Biochemist: The target is a type II toxin-antitoxin system RelE/ParE family toxin: MSPEHGARRSQVVMVEPALTQLAKFTASETHRLDRAIVAISVNPKIGTSVPDTLLRDYTDDVDGVRVIYYVTALGTITIVAYVEA

The starting nanobody, numbered sequentially along its chain, is: QVQLVESGGSLVQPGGSLRLSCAASGRTSSILVMGWFRQAPGKEREFVAAITPIGGDTNYADSAKGRFTLSRDNTKNTVYLQMNSLKPDDTAVYYCAALSVDTVRRGRRGYGYWGQGTQVTVSS

Here is the predicted structure of the unmutated complex.
Amino acid sequence: MSPEHGARRSQVVMVEPALTQLAKFTASETHRLDRAIVAISVNPKIGTSVPDTLLRDYTDDVDGVRVIYYVTALGTITIVAYVEA
Amino acid sequence: QVQLVESGGSLVQPGGSLRLSCAASGRTSSILVMGWFRQAPGKEREFVAAITPIGGDTNYADSAKGRFTLSRDNTKNTVYLQMNSLKPDDTAVYYCAALSVDTVRRGRRGYGYWGQGTQVTVSS
């Protein structure tokens, strides 16, 4: 089982409210979000820490995408809780 | 909207234990983080502990590590702060706080909902 494969895609979980937000995205917004999710899955520390939380805030001003997420204690799963495009 | 109500604050002796509760109501499905802060007289409010409800993962201020445990009741919108080995320096008003979707806007970060506070006094 390849760690590279599991770490890049199979390790990201979308939860509410992000799931409801994603359901309302256009195709363009979804494509821009997907690029952000890939970036986070490759480097989970890419987002800025939100003070006094485990959350990270990843903002890509070029794509106009924002993702609020955190990495679980074992570091193997990334939970995406909020998205904006 | 989210409403937060703290309880459990009391007078305890040094070395004692106390359990604080924070019950959340309203749009609780929008809560991303629940946390505890404290403020002693004449001091700035400081972070104590936070829990991410979905995964149950916690983080603690250095002053709380090893002595305080934050937990969540999965069937209720309630978090508990178990405080052990209490010291006079822990004397403060303890506030429950929540970071929710409506406090997360483009460019914004931080806790947007706060309880009224519960007094903890550690004194012999």

Structural biologist: All structures and binding outcomes here come from a model and its scoring of the interface, not from measurement.

Biochemist: What do the binder replacements G55W, D57M and L99I do together?

Structural biologist: Predicted binding is improved, and this design becomes the parent. In CDR2, Gly55 only grazes the target's Tyr70, whereas Trp55 lies against target Val13, Tyr70, Ile77 and Ile79. Binder Met57 keeps the aspartate's contact with Tyr70 and adds target Leu54, Val71 and Thr72. In CDR3, residue 99 makes only light contact either way. Covering a largely hydrophobic surface probably helps, though no single replacement can take the credit.

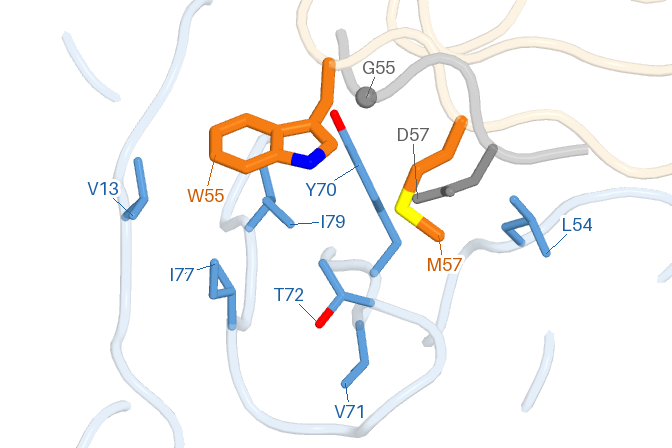
D57M and G55W near target Val13, Leu54, Tyr70, Ile77 and Ile79, with old side chains gray, new ones orange and target residues blue. Only one of the repeated predictions is pictured each time, with dashes for its possible hydrogen bonds; the text follows the consensus of the predictions, so the two can differ.

Biochemist: How does N59W fare on that parent?

Structural biologist: It is predicted to bind far worse. CDR2's Asn59 rests against target Leu54. Tryptophan reaches target Thr53 as well, but binder Leu32 loses target Ala81. The large ring may shift how the binder sits against this loop.

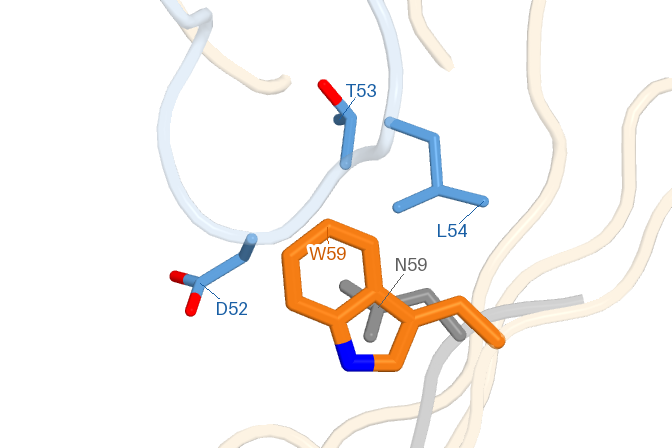
N59W beside target Asp52, Thr53 and Leu54.

Biochemist: What about R106S, in CDR3?

Structural biologist: Predicted binding is essentially unchanged, so the parent stays. Binder Arg106 forms a salt bridge with target Glu84, while serine has no lasting contact. That charge pair seems to contribute little, as is common where water competes for both partners.

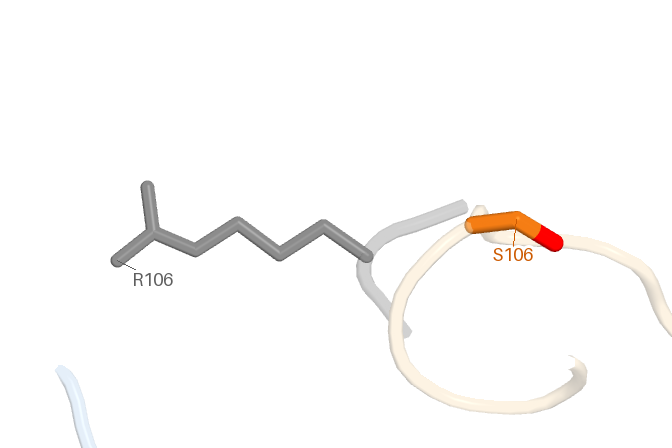
R106S, with the old binder overlaid on the new pose.

Biochemist: And A50Y, in CDR2?

Structural biologist: This design is far inferior by the score. Binder Ala50 just brushes target Asp52. Tyrosine presses against target Asp52, Thr53 and Leu54 and hydrogen-bonds to the Leu54 backbone. However, binder Leu32 and Asn59 lose contacts, and the salt bridge from binder Arg109 to target Asp57 breaks. Making room for the ring appears to cost more than it gains.

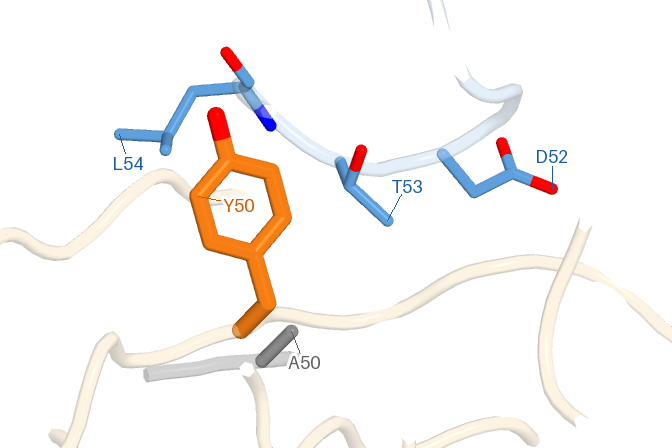
A50Y with target Asp52, Thr53 and Leu54.

Biochemist: What does A50L do at the same position?

Structural biologist: Predicted binding is reduced, though less severely. Leucine trades alanine's light touch on target Asp52 for packing against Thr53 and Leu54, and binder Leu32 again loses target Ala81. The penalty grows from leucine to tyrosine, which suggests that this position needs a small side chain.

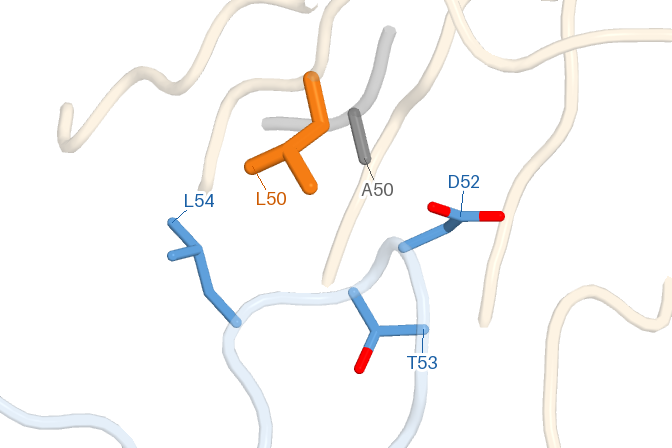
A50L with target Asp52, Thr53 and Leu54.

Biochemist: How about V104I, R109G and Y111I together in CDR3?

Structural biologist: By the model, that design is much less likely to bind. In the parent, binder Val104 contacts target Tyr82 and Arg66, binder Arg109 pairs with target Asp57, and binder Tyr111 hydrogen-bonds to the backbone of target Asp52. The variant cannot be placed reliably, so its contacts are unknown. Losing the charge and the hydroxyl could matter, but the three effects cannot be separated.

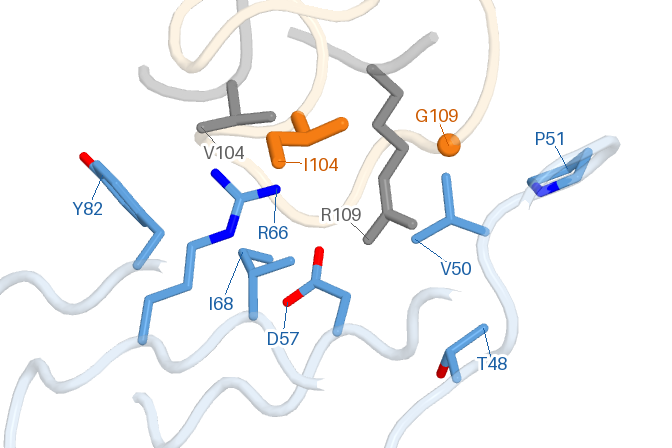
V104I and R109G among target Val50, Asp57, Arg66, Ile68 and Tyr82.

Biochemist: What happens with T58W?

Structural biologist: Predicted binding is sharply reduced. Both threonine and tryptophan at this CDR2 position only skim target Leu54, so the local contacts do not explain it. Binder Leu32, Trp55 and Met57 lose target Ala81, Ile77 and Val71, respectively, which hints at an indirect disturbance.

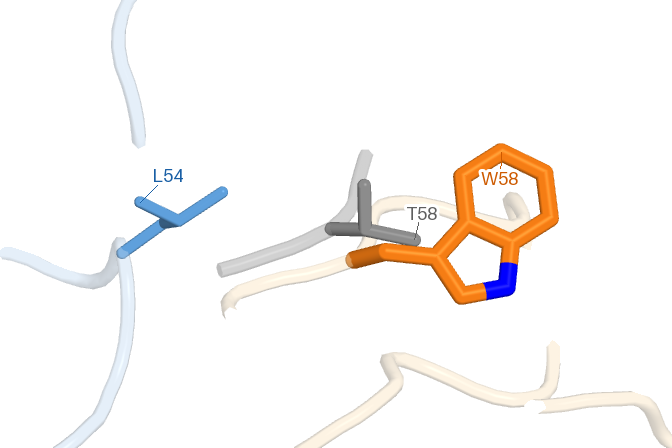
T58W next to target Leu54.

Biochemist: And R106Q?

Structural biologist: It is about level with the parent by the score and is not kept. Like serine, glutamine gives up the salt bridge to target Glu84 and finds no stable partner, further evidence that this arginine side chain is dispensable.

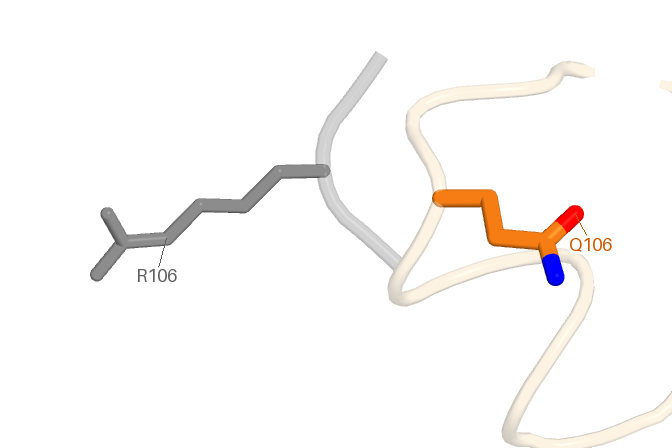
R106Q, with the old binder superimposed on the new pose.

Biochemist: What does L32I do in CDR1?

Structural biologist: This design is predicted to bind better and becomes the parent. Isoleucine keeps leucine's contacts with target Pro17, Ala81 and Tyr82 and adds target Leu55. The two side chains are the same size, so branching closer to the backbone probably fits this hydrophobic patch more snugly.

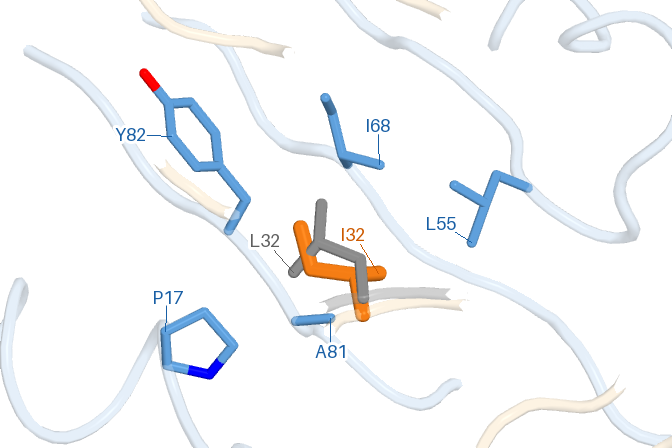
L32I among target Pro17, Leu55, Ile68, Ala81 and Tyr82.

Biochemist: How does R108W compare?

Structural biologist: Predicted binding stays about the same, and the parent is retained. In CDR3, the Arg108 backbone hydrogen-bonds to target Arg66. Tryptophan instead lies against target Val50, Leu55 and Ile68, so the hydrophobic gain may simply offset the polar loss.

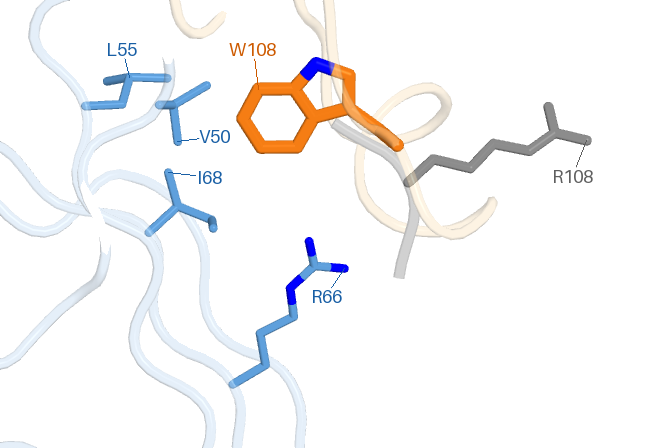
R108W near target Val50, Leu55, Arg66 and Ile68.

Biochemist: What about I32S?

Structural biologist: The model makes it far less likely to bind. Where binder Ile32 nestles among target Pro17, Leu55, Ala81 and Tyr82, serine scarcely reaches Pro17 and Ala81. A small polar group presumably leaves the patch underfilled, which fits the order of isoleucine, then leucine, and this steep drop with serine.

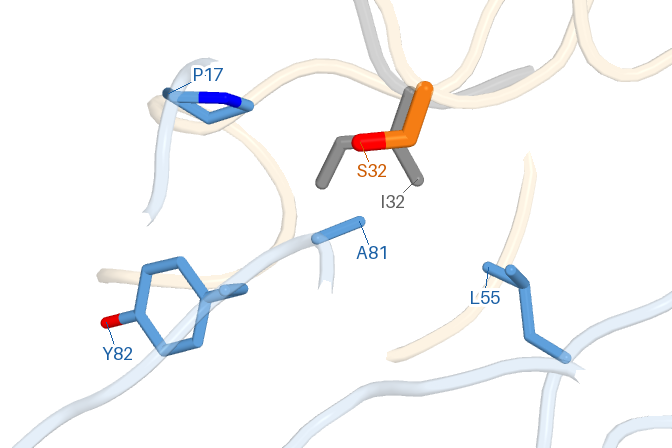
I32S with target Pro17, Leu55, Ala81 and Tyr82.

Biochemist: And next door, V33P?

Structural biologist: It is predicted to bind much worse. Either residue contacts target Leu55, and the losses appear in CDR3: Arg108 loses its hydrogen bond to target Arg66, and Arg109 its packing against target Val50 and Asp57. Proline restricts the backbone and lacks an amide hydrogen, so it may alter how CDR1 supports CDR3.

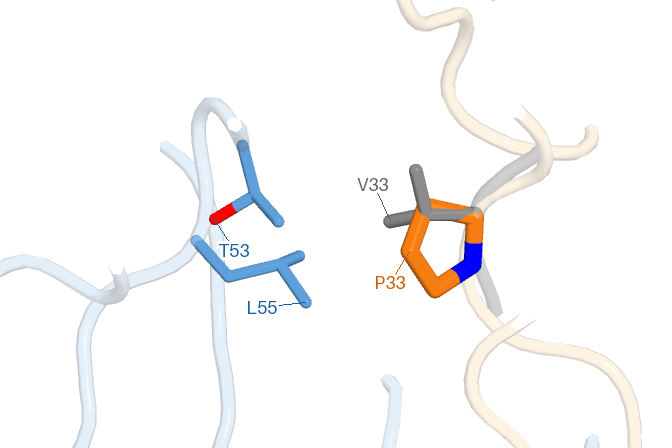
V33P beside target Thr53 and Leu55.

Biochemist: What is the result of R105L?

Structural biologist: Predicted binding is greatly reduced. CDR3's Arg105 makes only glancing contact with target Tyr82, and with leucine the model finds no convincing bound arrangement. So slight a contact does not account for the result, although the arginine might help maintain the loop's shape.

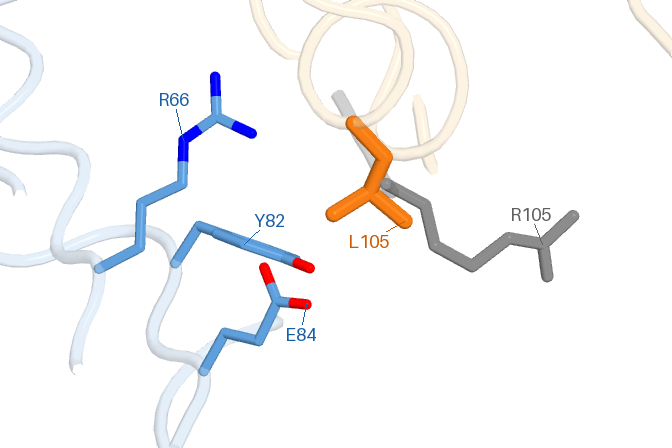
R105L near target Arg66, Tyr82 and Glu84.

Biochemist: How does V104W do?

Structural biologist: By the score, it is inferior to the parent. Binder Val104 sits against target Ile68 and Tyr82, with its backbone hydrogen-bonded to target Arg66. Tryptophan keeps Ile68 and reaches target Val50 and Leu55, but gives up Tyr82 and the hydrogen bond. Binder Ile32 also loses target Pro17. The ring seems too large for valine's place.

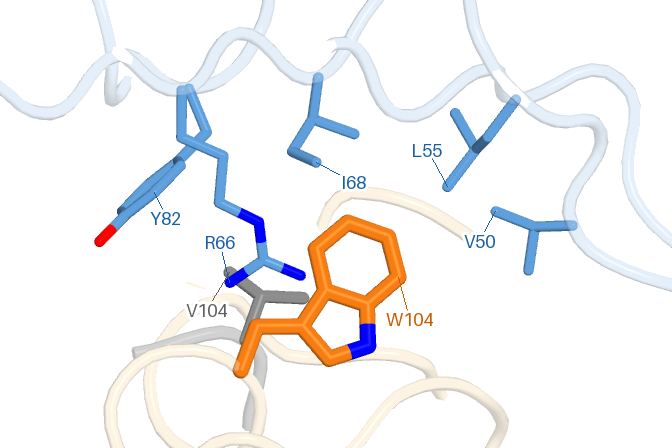
V104W among target Val50, Leu55, Arg66, Ile68 and Tyr82.

Biochemist: What about M57L?

Structural biologist: There is no appreciable change in predicted binding, so binder Met57 stays. Leucine retains target Tyr70 and Thr72 while losing Leu54 and Val71, and binder Ile54 and Ile99 gain contacts with target Glu16 and Leu55, respectively. Either hydrophobic side chain appears adequate here.

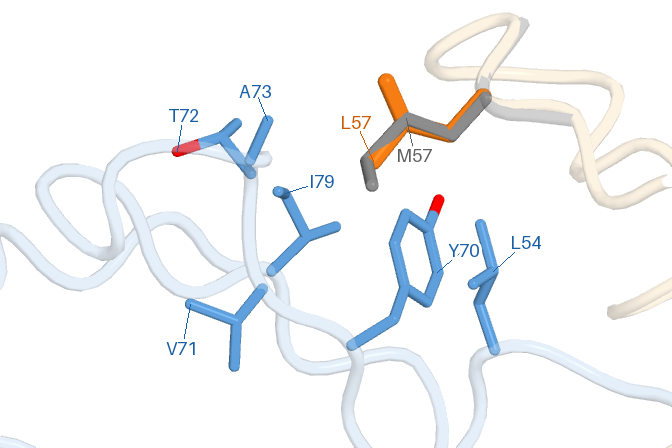
M57L with target Leu54, Tyr70, Val71 and Thr72.

Biochemist: And P53W, in CDR2?

Structural biologist: This design is superior by the score and becomes the parent. Neither proline nor tryptophan holds a steady contact with the target, so the effect is probably indirect. The backbones of binder Trp55 and Arg106 gain hydrogen bonds to target Tyr70 and Glu84, respectively, and binder Ile99 settles against target Leu55, though binder Arg109 and Tyr111 lose some packing. Replacing proline may let CDR2 adopt a better-fitting shape.

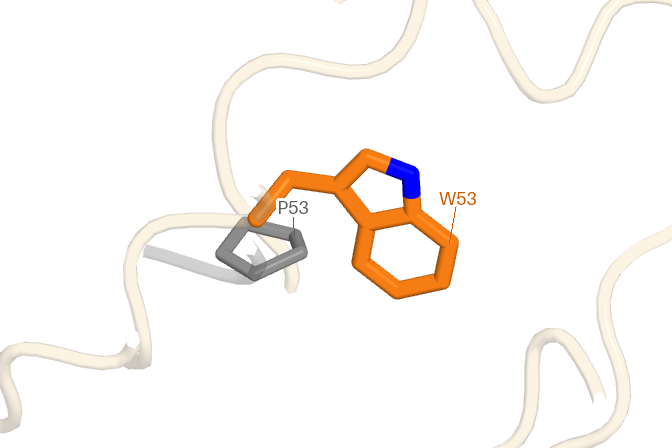
P53W in close-up on the binder.

Biochemist: What do T52Y, I54R and N59T do together?

Structural biologist: The combination is predicted to bind far worse. Binder residue 52 leaves target Tyr70 for Thr53, Leu55 and the Leu54 backbone. Binder Arg54 keeps target Val15 and adds Glu16, while binder Thr59 keeps target Leu54 but loses Thr53. Elsewhere, binder Ile32 loses target Leu55 and Ala81, and binder Trp55 loses its hydrogen bond. The new contacts may displace better ones, but no replacement can be blamed alone.

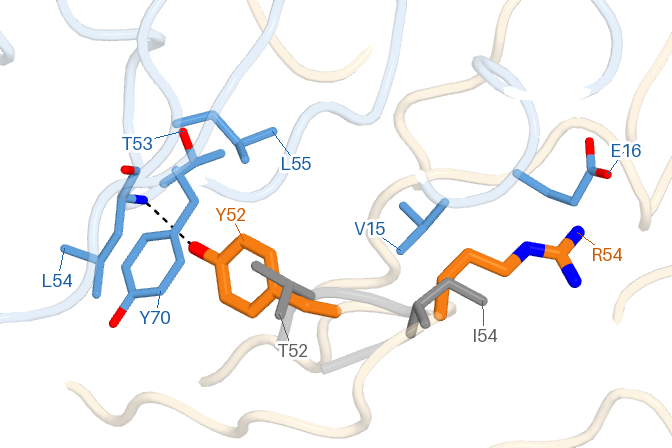
T52Y and I54R near target Val15, Glu16, Thr53, Leu54, Leu55 and Tyr70.

Biochemist: How does T58V fare?

Structural biologist: Predicted binding is effectively unchanged, and the parent stands. Valine resembles threonine in size and likewise only grazes target Leu54. Taken with T58W, this suggests that the hydroxyl is unnecessary but much extra bulk is poorly tolerated.

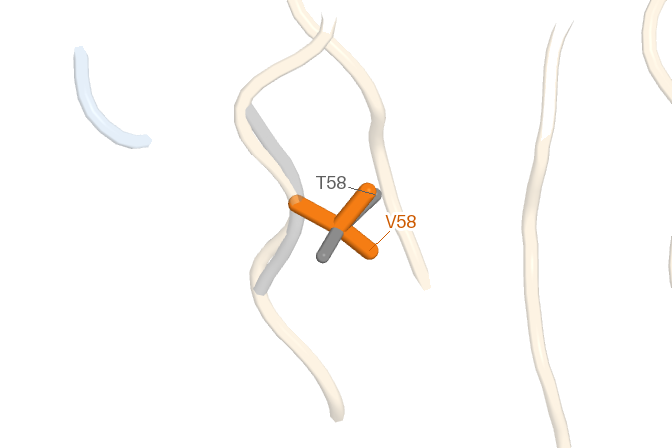
T58V in close-up on the binder.

Biochemist: Which design is best overall?

Structural biologist: The one carrying L32I, P53W, G55W, D57M and L99I. It is predicted to bind far better than the starting nanobody, and its interface is modelled with confidence. Its sequence is: QVQLVESGGSLVQPGGSLRLSCAASGRTSSIIVMGWFRQAPGKEREFVAAITWIWGMTNYADSAKGRFTLSRDNTKNTVYLQMNSLKPDDTAVYYCAAISVDTVRRGRRGYGYWGQGTQVTVSS

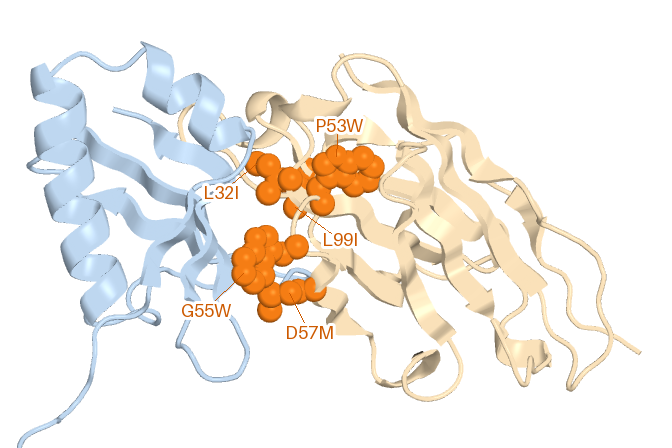
The whole final complex, with the target pale blue, the binder pale orange and side chains that differ from the start as orange spheres.

Biochemist: So what does this target want from a binder?

Structural biologist: The predictions favor well-fitted hydrophobic side chains over two areas. Around target Pro17, Leu55, Ile68, Ala81 and Tyr82, the binder uses compact, branched residues: Ile32, Val33, Ile99, Val101 and Val104. Around target Tyr70, Thr72, Ile77 and Ile79, it uses aromatic Trp55 with methionine or leucine at 57, apparently helped indirectly by Trp53.

The favored design also keeps binder Arg109 paired with target Asp57, and binder Phe37, Phe47 and Tyr111 around target Asp52. Binder positions 106 and 108 tolerate the replacements tried.

The predictions argue against bulk at binder positions 50, 58, 59 and 104, a small polar residue at 32, proline at 33 and leucine in place of Arg105. They also disfavor the combined replacements at 104, 109 and 111 and at 52, 54 and 59. Above all, they warn against crowding the target loop from Asp52 to Leu55, where added contacts often come at the expense of existing ones.